# Shaping a minibinder against a nucleotidyl transferase domain

The starting design was a helical minibinder of 91 residues, and the model could not place it on its target with confidence. That target was a polymerase nucleotidyl transferase domain-containing protein from the TACK group, possibly just one domain of it.

Target sequence: MDEVKLFGSFARGDYAEGSDLDLVVVSRDWEGVNYVERLSLLYKLWDKPLDANFIPLTPEELAERLEASVTLKDASKYWITIYRRDRRREQ

Starting binder: SRRRERVLEALLREFRPILAGRFERMLRESRGASEDAVVARFTRIQAALFNEFMPRYEAALGPDADPDGAALEYGAIRRYYLKRIARIKAQ

Predicted starting complex, target first:
């Protein structure tokens, strides 16, 4: 997992009871993995009481989607990176 | 944007009853199964339908598509049924 970006009502601060989290999950590990399979893996790992919507993309797919996706282009104006892999170390 | 919304709504209107019917059949065939087993069976059903849904959405709209927005809307249907499974198995 390389980065996680929070968008939607929780990032804007206008959430209500029952609101879902909206998360972009960026990872090079998605390469070669079908989109629905990525979702299945994330939902299997998700054990929090709050429901989440996932958009699982490779870094390259995210860059492309920022050019083409109305949803992600709009989200990128305000989203919050809530996790980022520390690249200054190993790898 | 208006055309994008109409295409998405039309496809969701087509796919919702199919998913509902397959969900109900799966529940009938899964009496006594664990929550994890039912979730796994449902995951296969919704994945197969998503793999039909998304290419049709993209083909209908080409460069005008917003696949991330469409995936989020389809995801709301998936979450609805996952919540139903959890409620049924909590009994």
């Amino acid at each position: 997992m390389d980065e996680v970006k929070l968008f939607g009502s929780f990032a804007r601060g206008d959430y209500a009871e029952g609101s879902d989290l909206d998360l972009v999950v960026v990872s090079r590990d998605w390469e070669g993995v079908n989109y629905v399979e990525r979702l299945s893996l994330l939902y299997k790992l998700w054990d929090k009481p709050l429901d989440a919507n996932f958009i699982p993309l490779t870094p390259e797919e995210l860059a492309e989607r920022l050019e083409a996706s109305v949803t992600l282009k709009d989200a990128s104006k305000y989203w919050i990176t809530i996790y980022r892999r520390d690249r200054r170390r190993e790898q | 944007s208006r055309r994008r919304e109409r295409v998405l709504e039309a496809l969701l209107r087509e796919f919702r009853p199919i998913l509902a019917g397959r969900f109900e059949r799966m529940l009938r065939e899964s009496r006594g199964a664990s929550e994890d087993a039912v979730v796994a069976r449902f995951t296969r059903i919704q994945a197969a339908l998503f793999n039909e849904f998304m290419p049709r959405y993209e083909a209908a709209l080409g460069p005008d598509a917003d696949p991330d927005g469409a995936a989020l809307e389809y995801g709301a249907i998936r979450r609805y049924y996952l919540k139903r499974i959890a409620r049924i198995k909590a009994q």

All structures and outcomes here are computed predictions, untested by experiment. Each variant carried one binder replacement and was compared with the parent, the best design up to that point.

## Helix 3 and the loop before it

The first variant, R78L in helix 3, ranked worse than the starting design. Neither had a reliable pose, so contacts could not explain the difference.

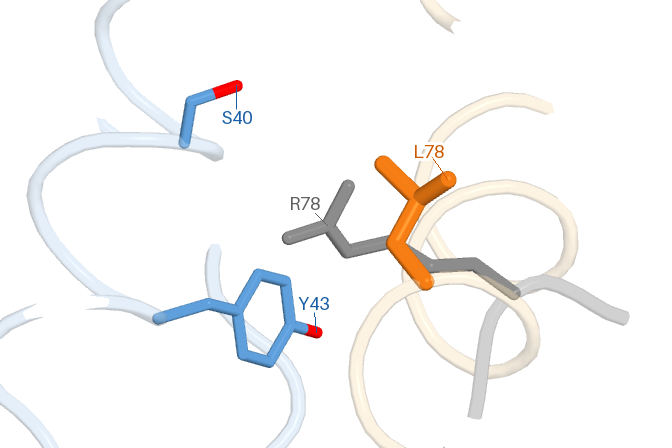
R78L near target Ser40 and Tyr43, with the old side chain gray, the new one orange and target residues blue. Throughout, dashed lines are the polar contacts of just the one model drawn; the text follows the consensus of the predictions, so the two can differ.

A71E, in the same helix, was computed to be unfavorable. Exchanging a methyl group for a charged side chain left the binder's placement unresolved.

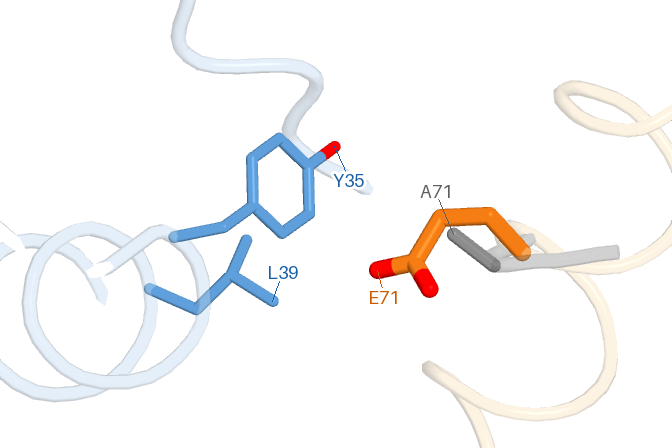
A71E beside target Tyr35 and Leu39.

In the loop before helix 3, D66W also ranked worse. The large aromatic ring brought no dependable docking arrangement.

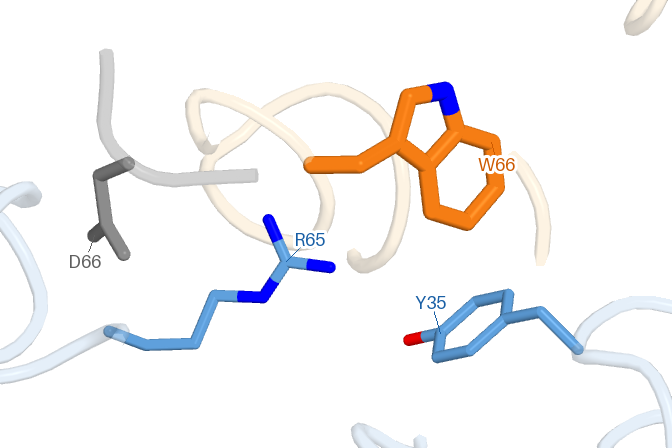
D66W near target Tyr35 and Arg65, with the old binder laid onto the new pose.

K83I, farther along helix 3, was predicted to be damaging. It traded a positive charge for a branched hydrophobic group, and the pose remained uncertain.

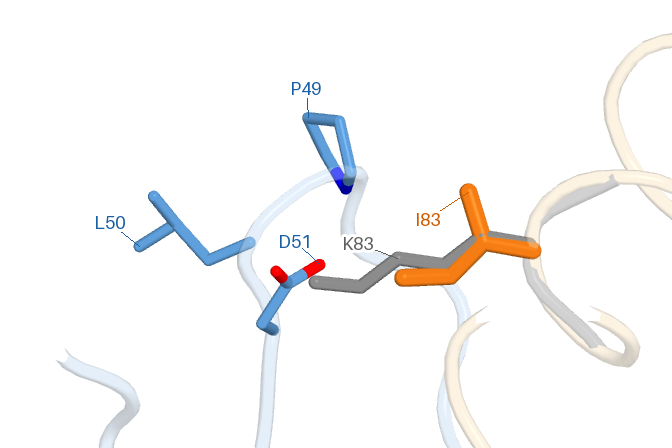
K83I near target Pro49, Leu50 and Asp51, with the old binder laid onto the new pose.

P67W, at the start of helix 3, ranked far better and became the parent. The binder now had a defined pose, with Trp67 packed against target Tyr35 and Arg65. An indole offers a broad face to both aromatic rings and arginine side chains, and it may have supplied an anchor that proline could not.

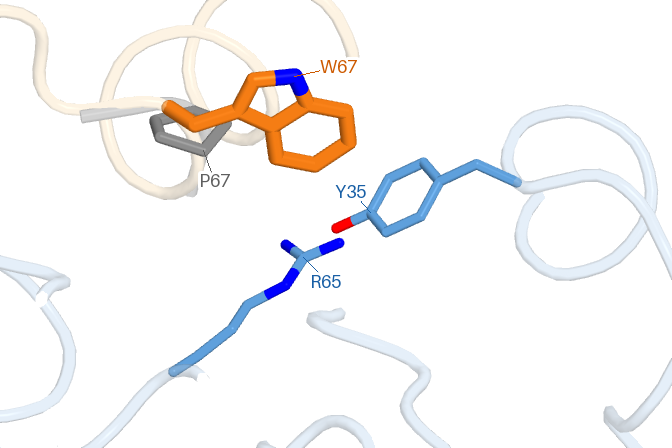
P67W with target Tyr35 and Arg65.

## Helices 2 and 3 and their connecting loop

A76L in helix 3 ranked worse than this new parent. Alanine and leucine both only grazed target Asn53, so the added hydrophobic bulk found no new packing beside this polar residue.

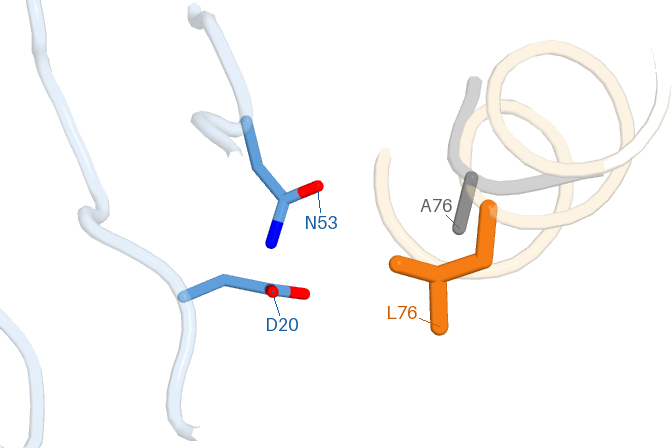
A76L near target Asp20 and Asn53.

The helix 2 replacement T43E was predicted to be tolerated, with essentially no change in rank, and was not retained. Glutamate kept threonine's hydrogen bond to target Ser40, suggesting that either polar group could serve. Elsewhere, binder Lys83 gained contact with target Asp51, while Trp67 lost contact with target Arg65.

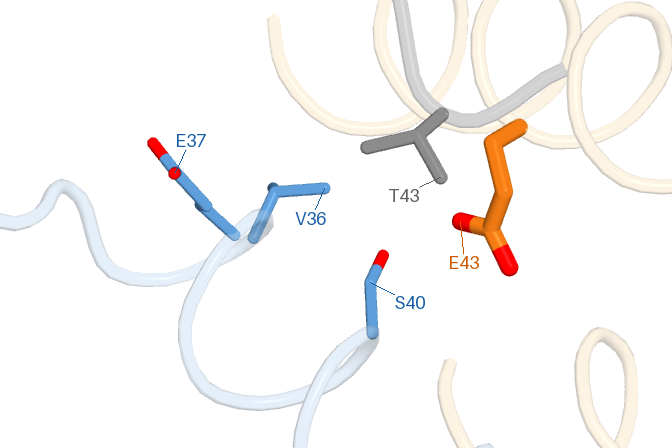
T43E with target Val36, Glu37 and Ser40.

F50L, also in helix 2, was computed to be strongly unfavorable. Phe50 had packed against target Tyr35 and Val36, and with leucine the pose became uncertain. Hydrophobicity alone was apparently insufficient, and the ring's reach or flat shape probably mattered.

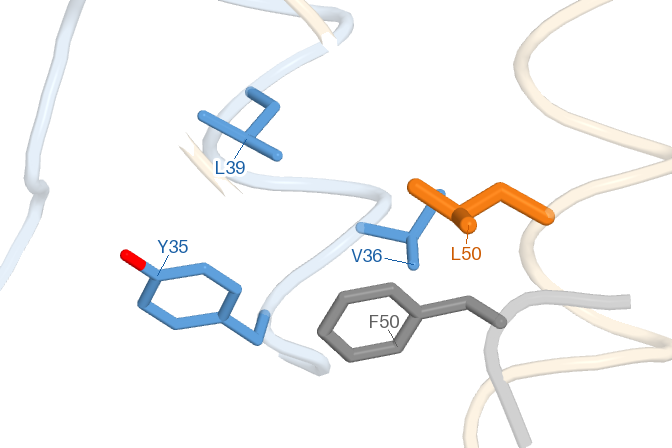
F50L with target Tyr35, Val36 and Leu39.

The loop replacement D66H ranked far worse. Asp66 had rested against target Val70 and formed hydrogen bonds to target Thr71, including its backbone. Histidine gave no reliable pose, perhaps because its ring could not reproduce the geometry of a compact carboxylate.

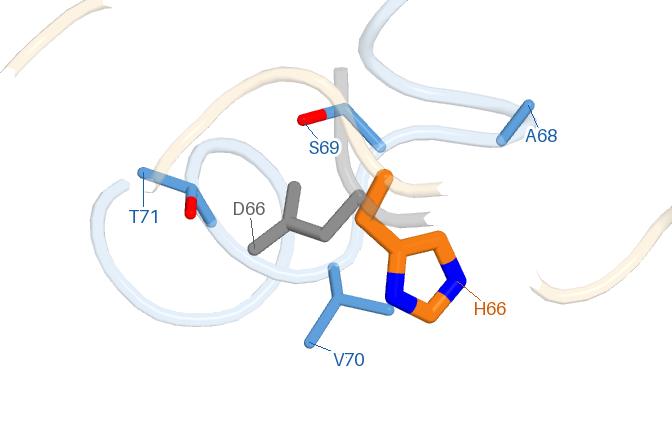
D66H near target Ala68, Ser69, Val70 and Thr71, with the variant laid onto the parent's pose.

L72R in helix 3 was predicted to be damaging. Leucine had packed against target Phe7, Asn53 and Ile55. Arginine kept Asn53 and formed a salt bridge with target Asp22, but gave up both hydrophobic partners. The new charge pair seemingly did not repay that loss.

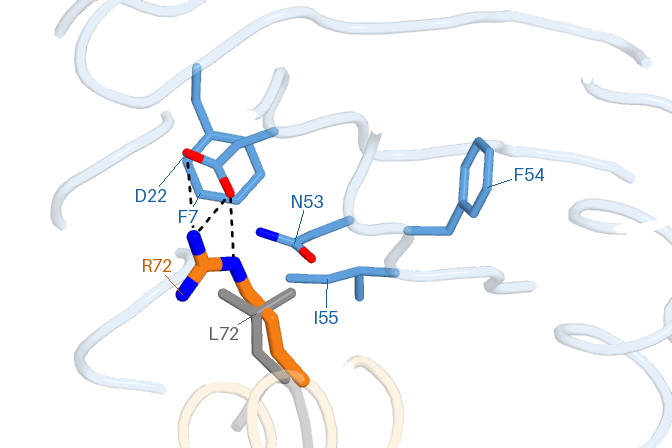
L72R with target Phe7, Asp22, Asn53, Phe54 and Ile55.

A71E, now made in the parent carrying Trp67, ranked far worse. Ala71 had sat against target Tyr35, and with glutamate the model no longer settled on a pose. A close nonpolar contact probably left little room for a longer side chain that needed water around its charge.

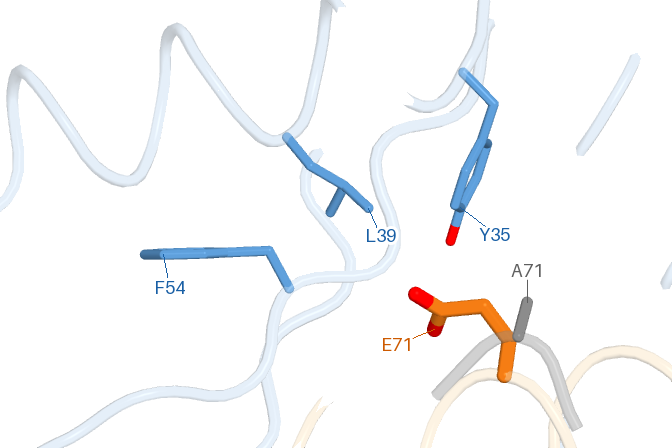
A71E with target Tyr35, Leu39 and Phe54.

## Around target Val70

In helix 1, R4M was computed to be strongly unfavorable. Arg4 had only brushed target Val70, and methionine made no consistent target contact. Binder Leu72 also lost its packing on target Asn53, as did binder Arg78 on target Tyr43. So marginal a contact at position 4 did not readily explain so large an effect.

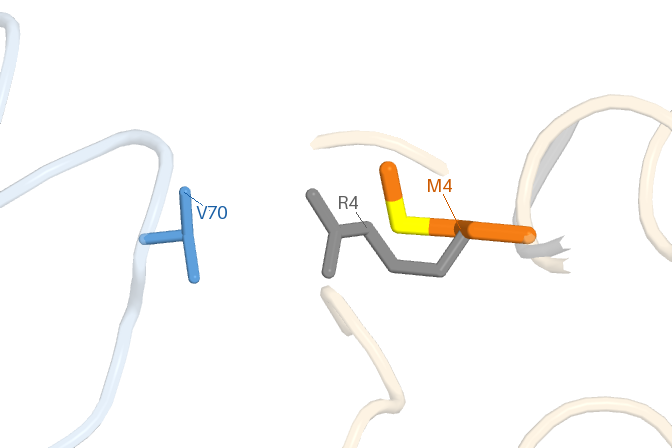
R4M near target Val70.

R4Y ranked worse as well. Tyrosine packed against target Val70 more fully than arginine had, although the contact between Leu72 and target Asn53 again disappeared. Both replacements removed a positive charge, so Arg4 may have contributed through electrostatics or the binder's own fold.

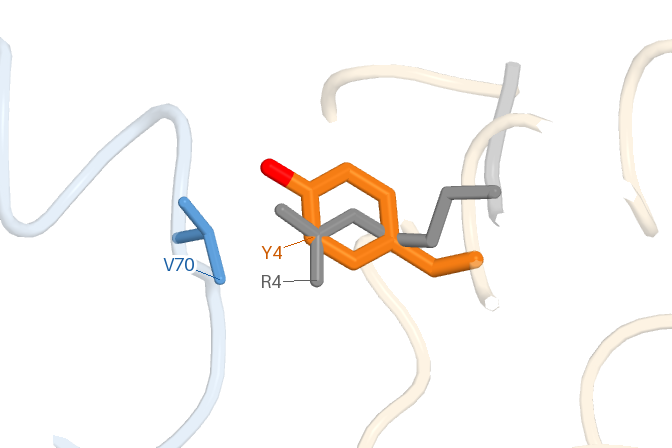
R4Y near target Val70.

Back in the loop, D66Q was predicted to be severely damaging. Aspartate's contacts with target Val70 and Thr71 gave way to an uncertain pose. Glutamine can form hydrogen bonds, but it is longer and neutral, and either difference could have spoiled the fit.

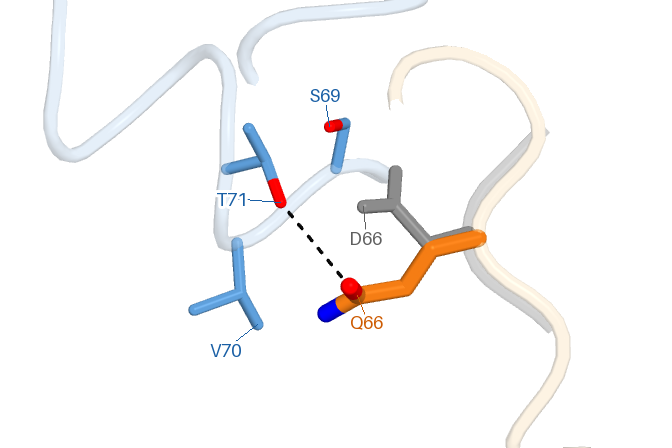
D66Q with target Ser69, Val70 and Thr71.

## The target's Tyr35 helix and the binder's loop

Q46F in helix 2 was predicted to be highly advantageous and became the parent. Glutamine had scarcely reached target Val36, whereas phenylalanine packed against it, plausibly extending the nonpolar patch beside binder Phe50. Binder Lys83 gained contact with target Asp51, while Trp67 lost target Arg65 and Leu72 lost target Asn53. Those two contacts were therefore apparently dispensable here.

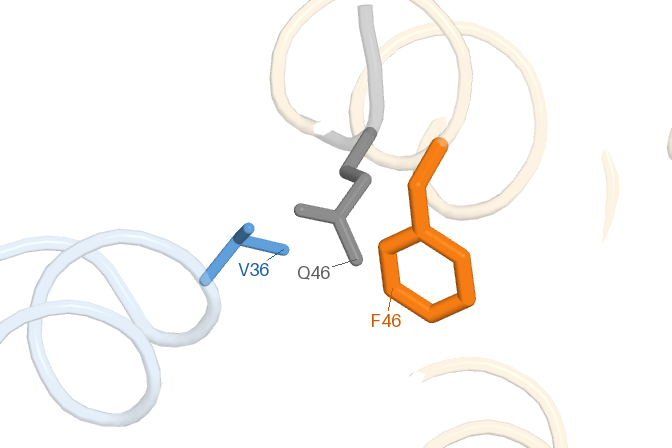
Q46F with target Val36.

W67Y, at the start of helix 3, ranked worse. Tyrosine kept the packing on target Tyr35 and added Arg65, and binder Asp68 reached target Ile55. However, binder Arg79 and Lys83 both lost contact with target Asp51. The smaller ring may have seated the helix differently, at a cost to its far end.

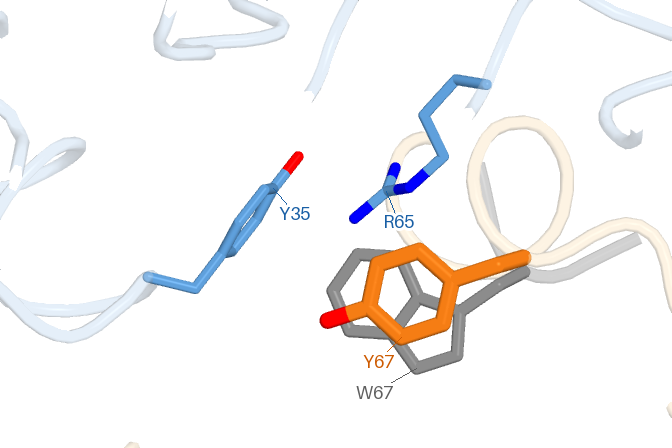
W67Y with target Tyr35 and Arg65.

The loop variant D66I was computed to be strongly unfavorable and had no dependable pose. Isoleucine might have suited target Val70, but its side chain could not replace aspartate's hydrogen bonding to target Thr71.

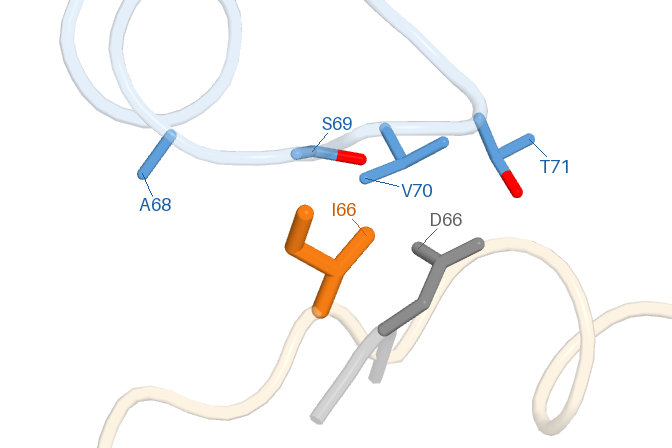
D66I near target Ala68, Ser69, Val70 and Thr71, with the variant laid onto the parent's pose.

R78L in helix 3, made this time alongside Trp67 and Phe46, ranked far better and was carried forward. Arginine had packed against target Leu39 and hydrogen-bonded to Ser40, and leucine kept only the packing. Binder Asp36 gained a salt bridge with target Lys44, and Thr43 gained packing on target Val36 and Glu37. Meanwhile, Leu72 lost contact with target Phe7, and Lys83 lost packing on target Asp51.

A smaller, uncharged neighbor for Leu39 may have let helix 2 settle closer to the target. The same replacement had ranked worse in the starting design, so its benefit probably depended on an interface already being in place.

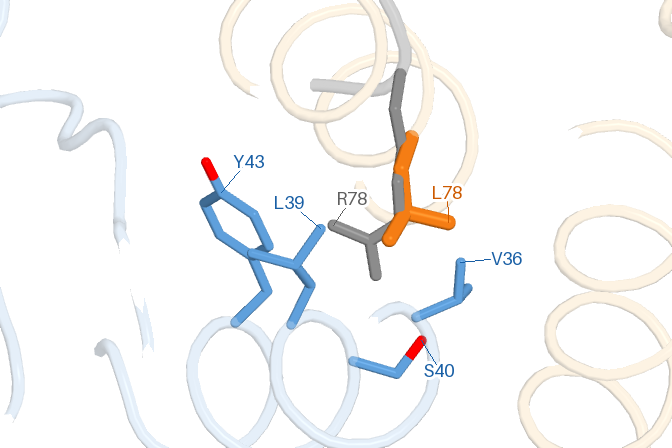
R78L with target Val36, Leu39, Ser40 and Tyr43.

D66F, in the loop, ranked far worse. Phenylalanine packed against target Tyr35 in place of aspartate's contacts with Val70 and Thr71. Binder Asp64 gained contact with target Ala68, and Trp67 with target Ile55 and Leu57. But binder Asp68 lost its salt bridge to target Arg65 and its packing on target Leu72, and Gly69 lost its backbone hydrogen bond to target Thr71. The new packing apparently could not compensate for the disrupted polar network.

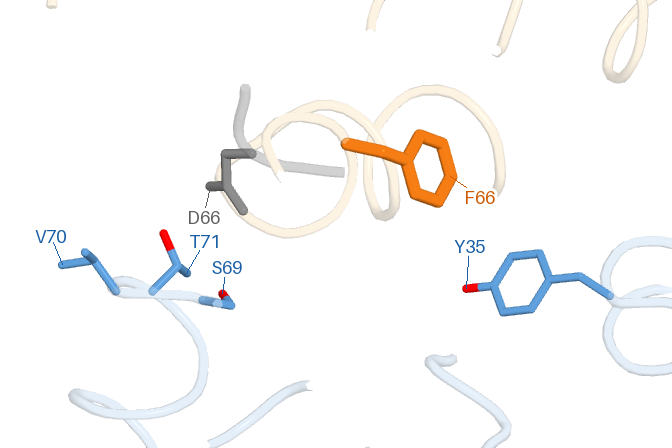
D66F with target Tyr35, Ser69, Val70 and Thr71.

## The assembled interface

The best design combined P67W, Q46F and R78L. It ranked far better than the start, and its interface was predicted with confidence.

Final binder: SRRRERVLEALLREFRPILAGRFERMLRESRGASEDAVVARFTRIFAALFNEFMPRYEAALGPDADWDGAALEYGAILRYYLKRIARIKAQ

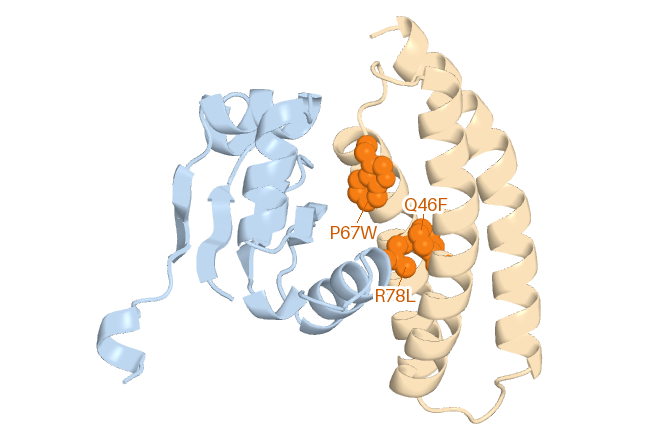
The final complex, with the target pale blue, the binder pale orange and side chains that differ from the start as orange spheres.

## What this target wants from a binder

The predictions favored nonpolar packing around target Tyr35, Val36 and Leu39. On the binder, this meant phenylalanines at 46 and 50, a small alanine at 71, and leucine at 78 once the pose was established. Tryptophan at 67 lay against target Tyr35 and Arg65 in the final model, and Leu72 covered target Ile55.

Beside this patch, the predictions favored precise polar contacts to target Thr71, made by binder Asp66 and the backbone of Gly69. Every replacement tried at 66 ranked lower. Position 43 accepted threonine or glutamate as a partner for target Ser40.

The final model also contained salt bridges from binder Asp36, Asp68, Arg79 and Lys83 to target Lys44, Arg65, Asp20 and Asp51, respectively, though their individual contributions were not established.

The changes computed to be unfavorable included placing a charge at 71 or 72, shrinking the aromatic side chains at 50 or 67, enlarging Ala76, and replacing Arg4. A new contact was not enough to make a design better, and the predictions favored additions that left the aromatic packing and the Thr71 hydrogen bonds intact.